User: The target's very last residue, an isoleucine, lies right in the site this 75-residue minibinder is modelled against. The target is large ribosomal subunit protein uL13 from Lactobacillus acidophilus.

Target: MRTTPLAKSSEIERKWYIIDATDVSLGRLSAAVATILRGKNKPQYTPNVDCGDNVIVVNASKIKLTGKKASDKFYYHHSSWRGGLKAVSYGELLANNPVKMVEISVKGMLPKNTLGHQEFLKMHVYAGEDHKHEAQKPEKLDINKLI

Starting binder: MSEEEKRRQIDFLKLLLKFLIMEDMREYRHLEAMLRAVKGKSEKEEREIRRMMRELMREMIEDAMKIIRKIRALQ

Predicted starting complex, target first:
Amino acid sequence: MRTTPLAKSSEIERKWYIIDATDVSLGRLSAAVATILRGKNKPQYTPNVDCGDNVIVVNASKIKLTGKKASDKFYYHHSSWRGGLKAVSYGELLANNPVKMVEISVKGMLPKNTLGHQEFLKMHVYAGEDHKHEAQKPEKLDINKLI
Amino acid sequence: MSEEEKRRQIDFLKLLLKFLIMEDMREYRHLEAMLRAVKGKSEKEEREIRRMMRELMREMIEDAMKIIRKIRALQ
Repeated sequence: MRTTPLAKSSEIERKWYIIDATDVSLGRLSAAVATILRGKNKPQYTPNVDCGDNVIVVNASKIKLTGKKASDKFYYHHSSWRGGLKAVSYGELLANNPVKMVEISVKGMLPKNTLGHQEFLKMHVYAGEDHKHEAQKPEKLDINKLI
Repeated sequence: MSEEEKRRQIDFLKLLLKFLIMEDMREYRHLEAMLRAVKGKSEKEEREIRRMMRELMREMIEDAMKIIRKIRALQ
């Protein structure tokens, strides 16, 4: 009996979504982005094949850190306890490198393998409003309406 | 919305719910670790961490219920 052919990455139709991160909590933003990147809800979903969509995140500098203020305070105490190799608070990341903050958070939700790396590459994060994907005519996704 | 569109939206909401719970539970476990680190050293910090844990759990339940209601409305 012949097995059903698996969909190839080059055959997957991919949409483009844009998310304005202004006043959105990092956790909610990251969950929404990871959901889109994984693509498990798509009709063509095939395990071990990157089936997800592209996501643009703008205004990462304006992300809301809920609960993270207290985590930041105790993170320095906790990293001393853990011998912390890199003890950078999320508050410092937001102030200095909000793009990296989003990348770290989303990457933590994706598989730690080649597939997860491919999914991660479909995310495009910008600190401000400007992005380089106007030609793709991305569809706006409002996280506040999702949750 | 067609039945196929409803099904895809429900699948999207289910995955979103999974990731939201995962993120909130990771933060909750982080707060638990911080609580253990300050145990016996600062009653003020212990109370503050416990308050944050209660607030996080409340927010997680509220977000989950909103998503579940949206799923039920599509069914």

What are your answers based on?

Reply: Every structure and every effect on binding here is computed, and none is measured. Each mutant is compared with the parent sequence, meaning the best design so far.

User: Does Met52Phe + Lys70Thr leave affinity intact?

Reply: No, predicted affinity drops. In the parent's second helix, Met52 rests on target Ala70 and Phe74, while Lys70 hydrogen-bonds to the backbone of target Lys145. The mutant cannot be placed reliably. A rigid ring may fit poorly, or threonine may fall short.

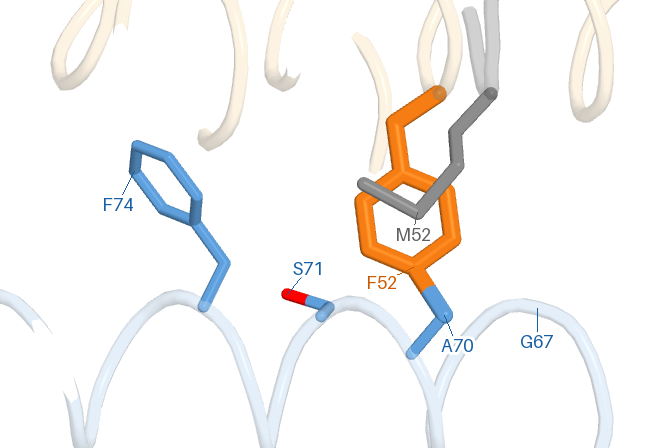
Met52Phe near target Ala70 and Phe74, with the old side chain gray, the new one orange and target residues blue. The close-ups each come from a single predicted structure, whose polar contacts are dashed; the description keeps to bonds found in a majority of the models.

User: I only have budget for mutants that improve binding. Does Phe12Arg qualify?

Reply: It doesn't; predicted binding falls sharply. Phe12, on the first helix, nestles against target Thr35, Ile36, Asn41 and Leu146. With arginine, no convincing complex forms, probably because this largely nonpolar patch accommodates charge poorly.

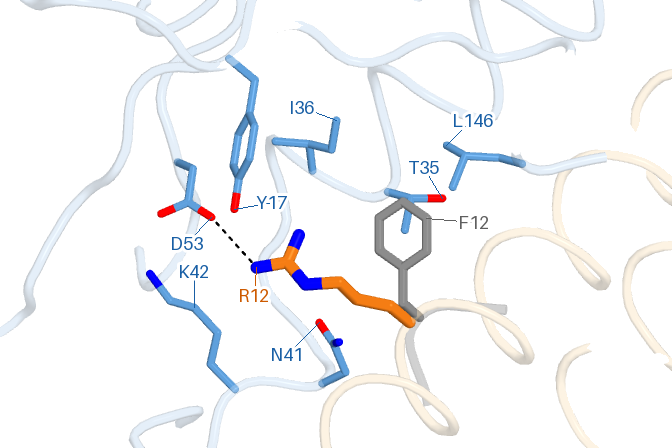
Phe12Arg among target Thr35, Ile36, Asn41 and Leu146.

User: Does Ile49Leu leave binding intact?

Reply: Yes, predicted binding is essentially untouched. Leucine gives up isoleucine's contact with target Phe74, and binder Lys66 leaves target Ile147, so both contacts seem dispensable here. The parent stays.

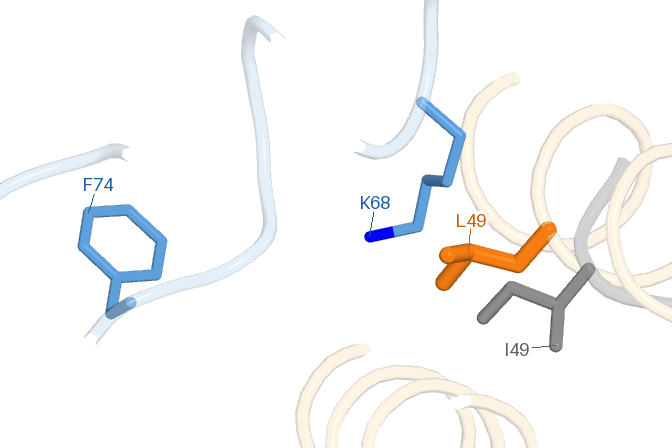
Ile49Leu beside target Lys68 and Phe74.

User: Is the binder worse after Asp11Tyr + Ile49Leu?

Reply: Yes, it is predicted to bind much worse, with no dependable placement. Ile49Leu alone is neutral, which points to Asp11Tyr. Asp11 touches target Asn41 in a lysine-rich loop that may favor a small acid over a bulky ring.

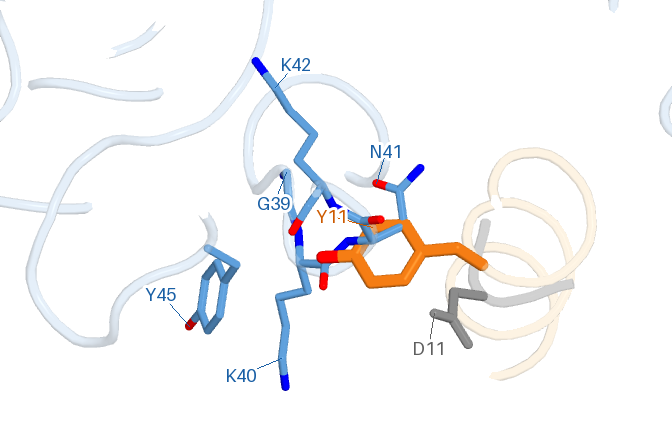
Asp11Tyr, overlaid on the parent's pose, near target Lys40, Asn41 and Lys42.

User: Does Leu20Asn make the association less stable?

Reply: Yes, far less stable in the prediction. Leu20 lies against target Arg28, Ala31 and Ile147. Asparagine leaves the binding mode uncertain, plausibly because a polar amide replaces greasy packing.

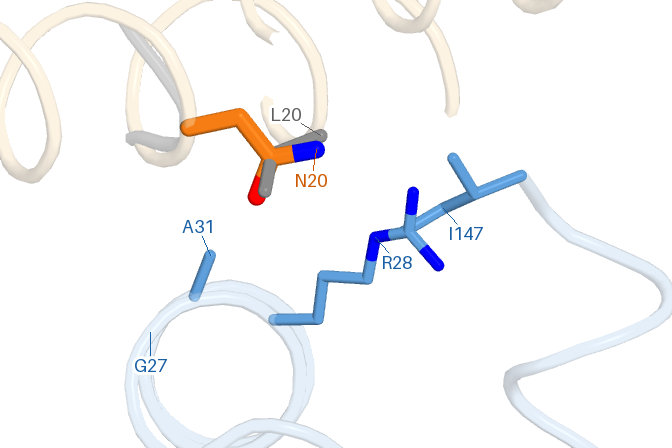
Leu20Asn, overlaid on the parent's pose, near target Arg28, Ala31 and Ile147.

User: Does affinity survive Glu45Leu + Lys66Arg?

Reply: Predicted affinity actually rises greatly, making this the new parent. Glu45 touches target Phe74; leucine covers both that ring and Lys73, a plausible hydrophobic gain. Arg66 keeps lysine's contact with target Ile147, despite approaching the like-charged Arg28. The binder also shifts, bringing its Leu15 onto target Arg38 and Leu16 onto Thr35. Neither swap can be credited alone.

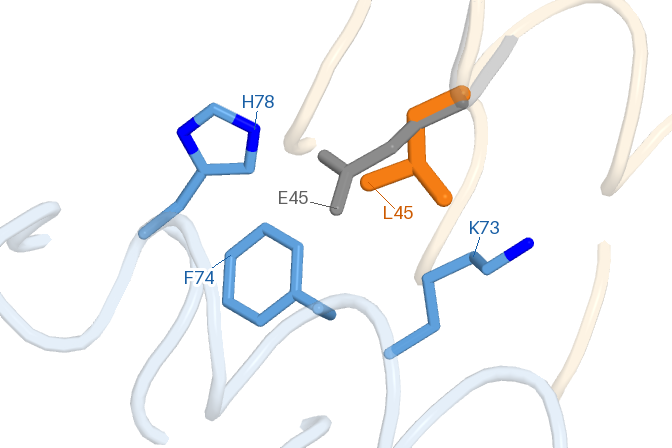
Glu45Leu near target Lys73, Phe74 and His78, with the old binder overlaid on the new pose.

User: Does Glu27Gln earn a place in my budget?

Reply: It does; predicted binding goes up, and it joins the parent sequence. Glu27 hydrogen-bonds to the backbone of target Gly67, whereas glutamine only grazes Leu26, Gly27, Leu65, Thr66 and Tyr90. The contacts don't explain the gain, though a neutral amide may be easier to bury.

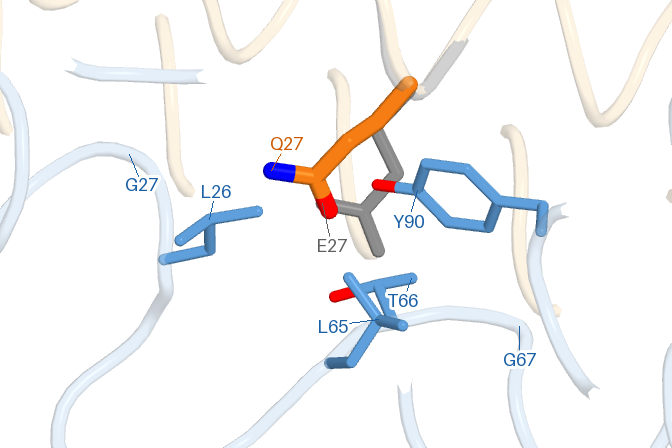
Glu27Gln near target Leu26, Thr66, Gly67 and Tyr90.

User: Does binding hold up with Leu16Ile + Ala33Tyr?

Reply: No, predicted binding is badly impaired. Leu16 spans target Ala31, Ala32, Thr35, Leu146 and Ile147; isoleucine retains only Thr35 and Ile147. Tyr33 reaches target Lys86, where alanine has no stable contact. Isoleucine's branching may spoil the fit, but tyrosine could contribute too.

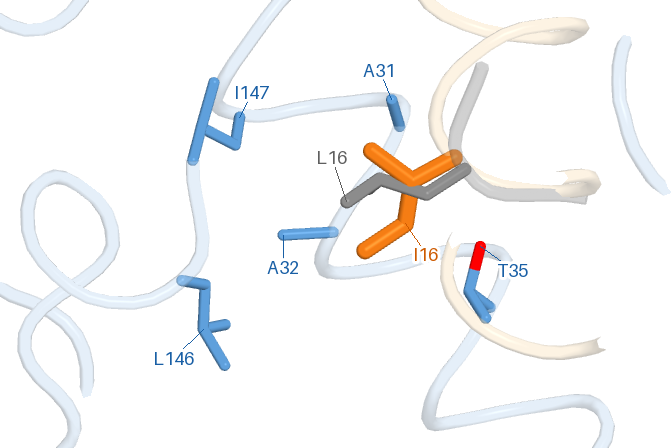
Leu16Ile among target Ala31, Ala32, Thr35, Leu146 and Ile147.

User: Is Asp11Asn + Phe12Ser a worse binder than the parent?

Reply: Yes, far worse by prediction, and its position on the target is unresolved. Asp11 now only brushes target Lys40, while Phe12 still covers Thr35, Ile36 and Leu146. Losing the ring is the likelier cause, echoing Phe12Arg.

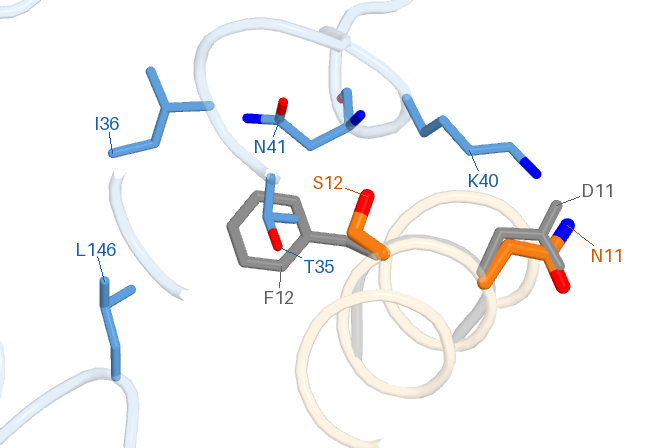
Asp11Asn + Phe12Ser, overlaid on the parent's pose, near target Thr35, Ile36, Lys40 and Leu146.

User: Does Arg36Lys + Leu74Val destabilize the association?

Reply: Yes, the modelled association is less stable. Neither binder position touches the target consistently, before or after, so contacts offer no explanation. Valine's weaker helix preference might matter.

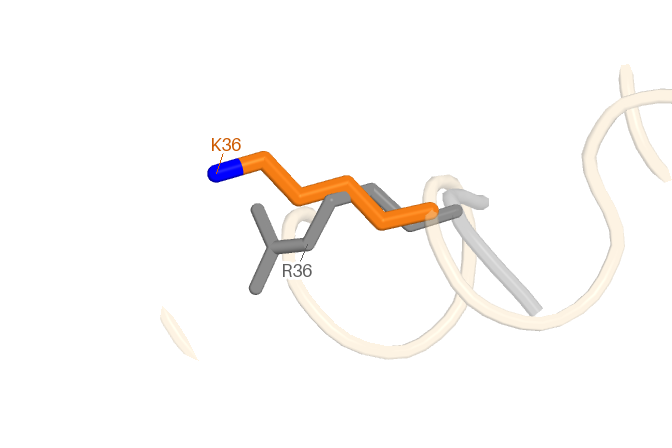
Arg36Lys, with no target residue close enough to draw.

User: Is affinity preserved with Met22Asn + Glu55Tyr?

Reply: No, predicted affinity plummets, and no reliable arrangement emerges. In the parent, Met22 leans on target Met109 and Glu55 skims Lys64. Losing methionine's nonpolar contact could hurt, as could removing an acid near a lysine.

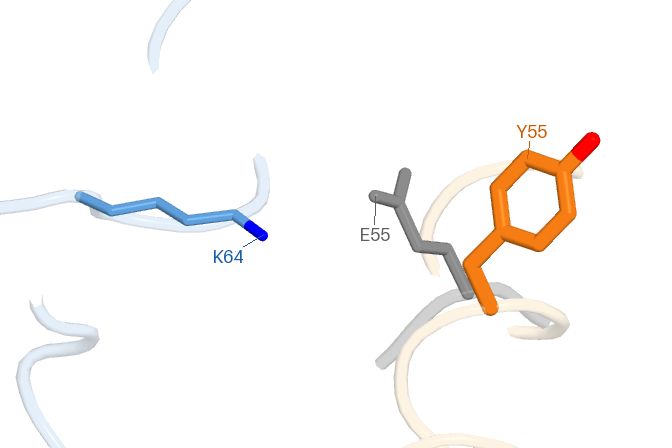
Glu55Tyr, overlaid on the parent's pose, beside target Lys64.

User: Is Ala33Asn an improvement worth paying for?

Reply: It isn't; predicted binding is flat, so the parent stays. Asparagine just reaches target Ala87, while binder Glu48 loses its packing against target Lys73. Position 33 appears peripheral.

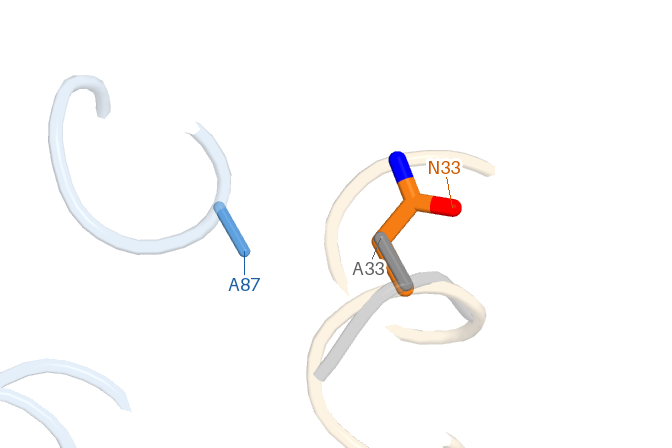
Ala33Asn beside target Ala87.

User: Does Arg66Pro leave binding intact?

Reply: No, predicted binding suffers severely. Proline removes the like-charge pairing with target Arg28 and grazes Ile147, but it probably distorts the second helix. The binder shifts, pulling its Phe12 off target Ile36 and Leu16 off Thr35, and new polar contacts elsewhere don't compensate.

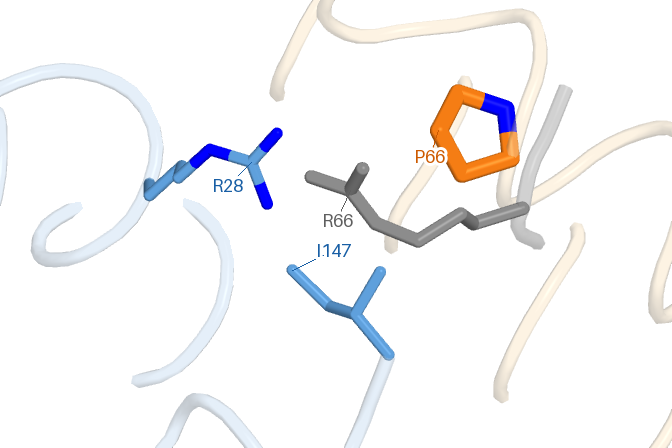
Arg66Pro near target Arg28 and Ile147.

User: Is the binder worse after Leu20Ala?

Reply: Yes, it is expected to bind much worse. Leu20 presses against target Arg28, whereas alanine scarcely reaches Gly27 and Ala31. Binder Phe12 and Leu16 also lose contacts. Together with Leu20Asn, this suggests the position needs nonpolar bulk.

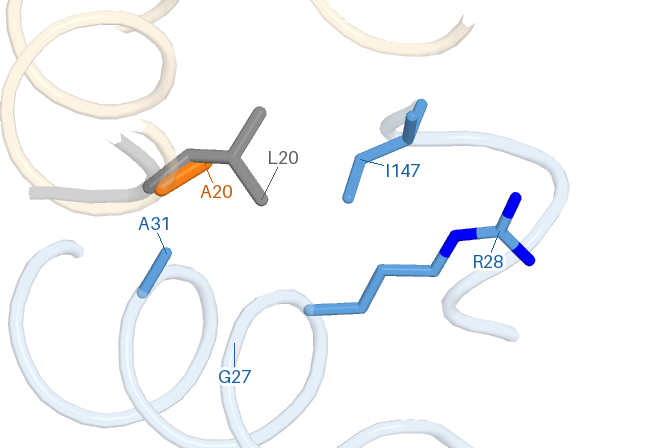
Leu20Ala near target Gly27, Arg28, Ala31 and Ile147.

User: Does Lys41Leu + Ile67Leu make the complex less stable?

Reply: Yes, computed stability falls. Lys41, in the binder's loop, lies against target Trp81, and leucine loses that contact. Leu67 still touches target Ile147, but binder Phe12 slips off Ile36. Lysine may suit the tryptophan ring better, though either swap could be responsible.

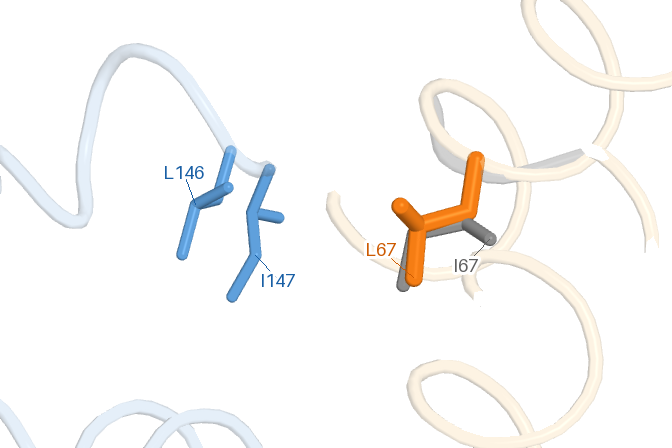
Ile67Leu beside target Leu146 and Ile147.

User: Does Leu16His + Phe19Val maintain affinity?

Reply: No, predicted affinity drops steeply, with no trustworthy docking. In the parent, both residues cover target Ala31 and Thr35, and Phe19 extends to Ala34 and Met109. Added polarity and lost bulk probably undermine this shared hydrophobic patch.

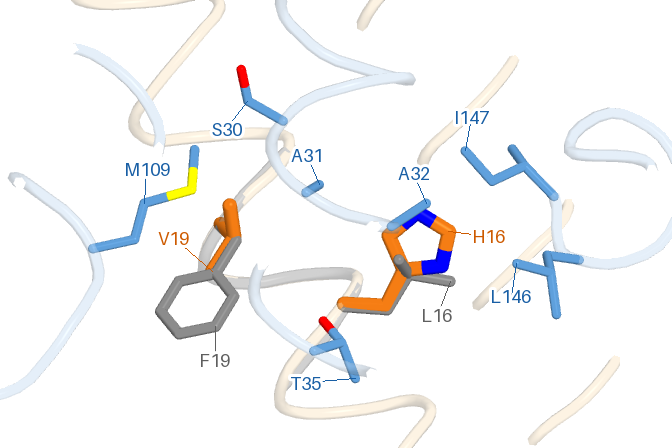
Leu16His + Phe19Val, overlaid on the parent's pose, near target Ala31, Thr35 and Met109.

User: Does Ile49Asn + Ile67Phe qualify for my budget?

Reply: It doesn't; predicted binding goes far down, and the placement becomes uncertain. Ile49 lightly touches target Ala70, and Ile67 meets Ile147. Phenylalanine may crowd the target's terminus, or asparagine may weaken the binder's helix.

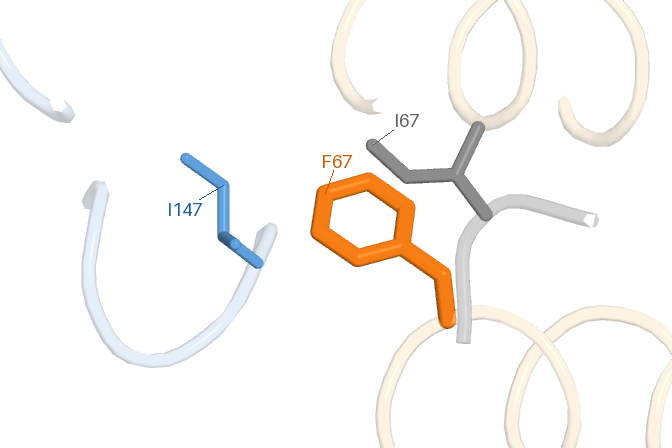
Ile67Phe beside target Ile147.

User: Does binding withstand Leu15Gln + Arg66Val?

Reply: No, predicted binding is greatly impaired, without a settled complex. Leu15 sits against target Thr35, Arg38 and Lys40, and Arg66 lies near Arg28. Glutamine may sacrifice nonpolar packing, while valine is a poorer helix former; their effects can't be separated.

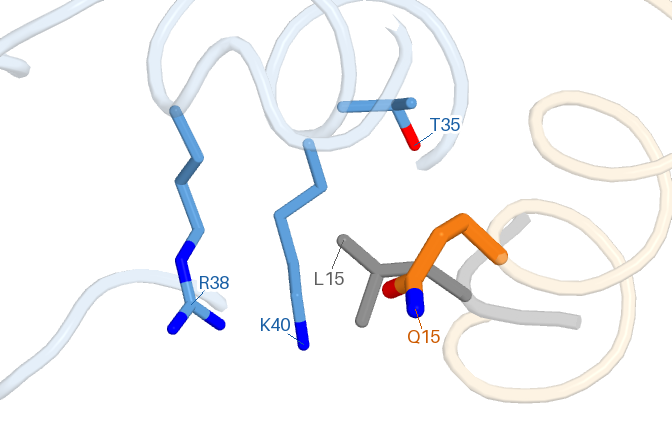
Leu15Gln, overlaid on the parent's pose, near target Thr35, Arg38 and Lys40.

User: Which design comes out best?

Reply: The one carrying Glu27Gln + Glu45Leu + Lys66Arg, which has a confidently modelled interface and is predicted to bind far better than the start.

Final binder: MSEEEKRRQIDFLKLLLKFLIMEDMRQYRHLEAMLRAVKGKSEKLEREIRRMMRELMREMIEDAMRIIRKIRALQ

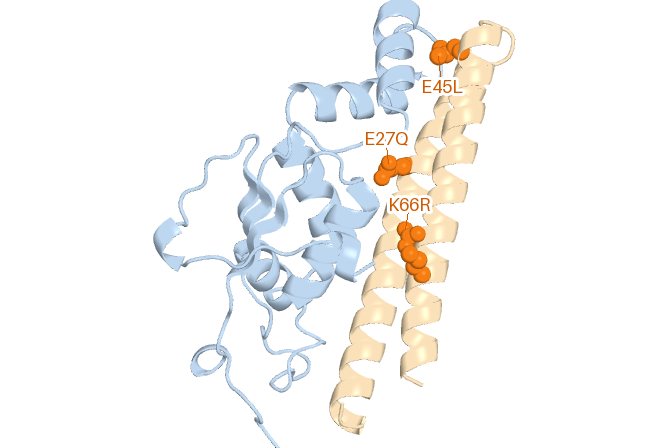
The final complex, target pale blue and binder pale orange, with side chains that differ from the start as orange spheres.

User: What does this target want from a binder?

Reply: The predictions favor large nonpolar side chains along the first helix: Phe12, Leu15, Leu16, Phe19 and Leu20, covering the target from Arg28 to Arg38 and its terminal Leu146 and Ile147. The evidence is cleanest for Phe12 and Leu20, each changed on its own.

They also favor neutral glutamine at binder position 27, and Leu45, against target Phe74, together with Arg66. Around these, the model has binder Glu48, Glu59 and Asp63 forming salt bridges with target Lys73, Lys64 and Arg28, respectively, and binder Lys70 hydrogen-bonding to the target's terminal backbone.

Ala33Asn and Ile49Leu appear tolerated but gain nothing. The predictions argue against charged, polar or small replacements on the hydrophobic face, against proline in the second helix, and probably against a bulky ring at position 11.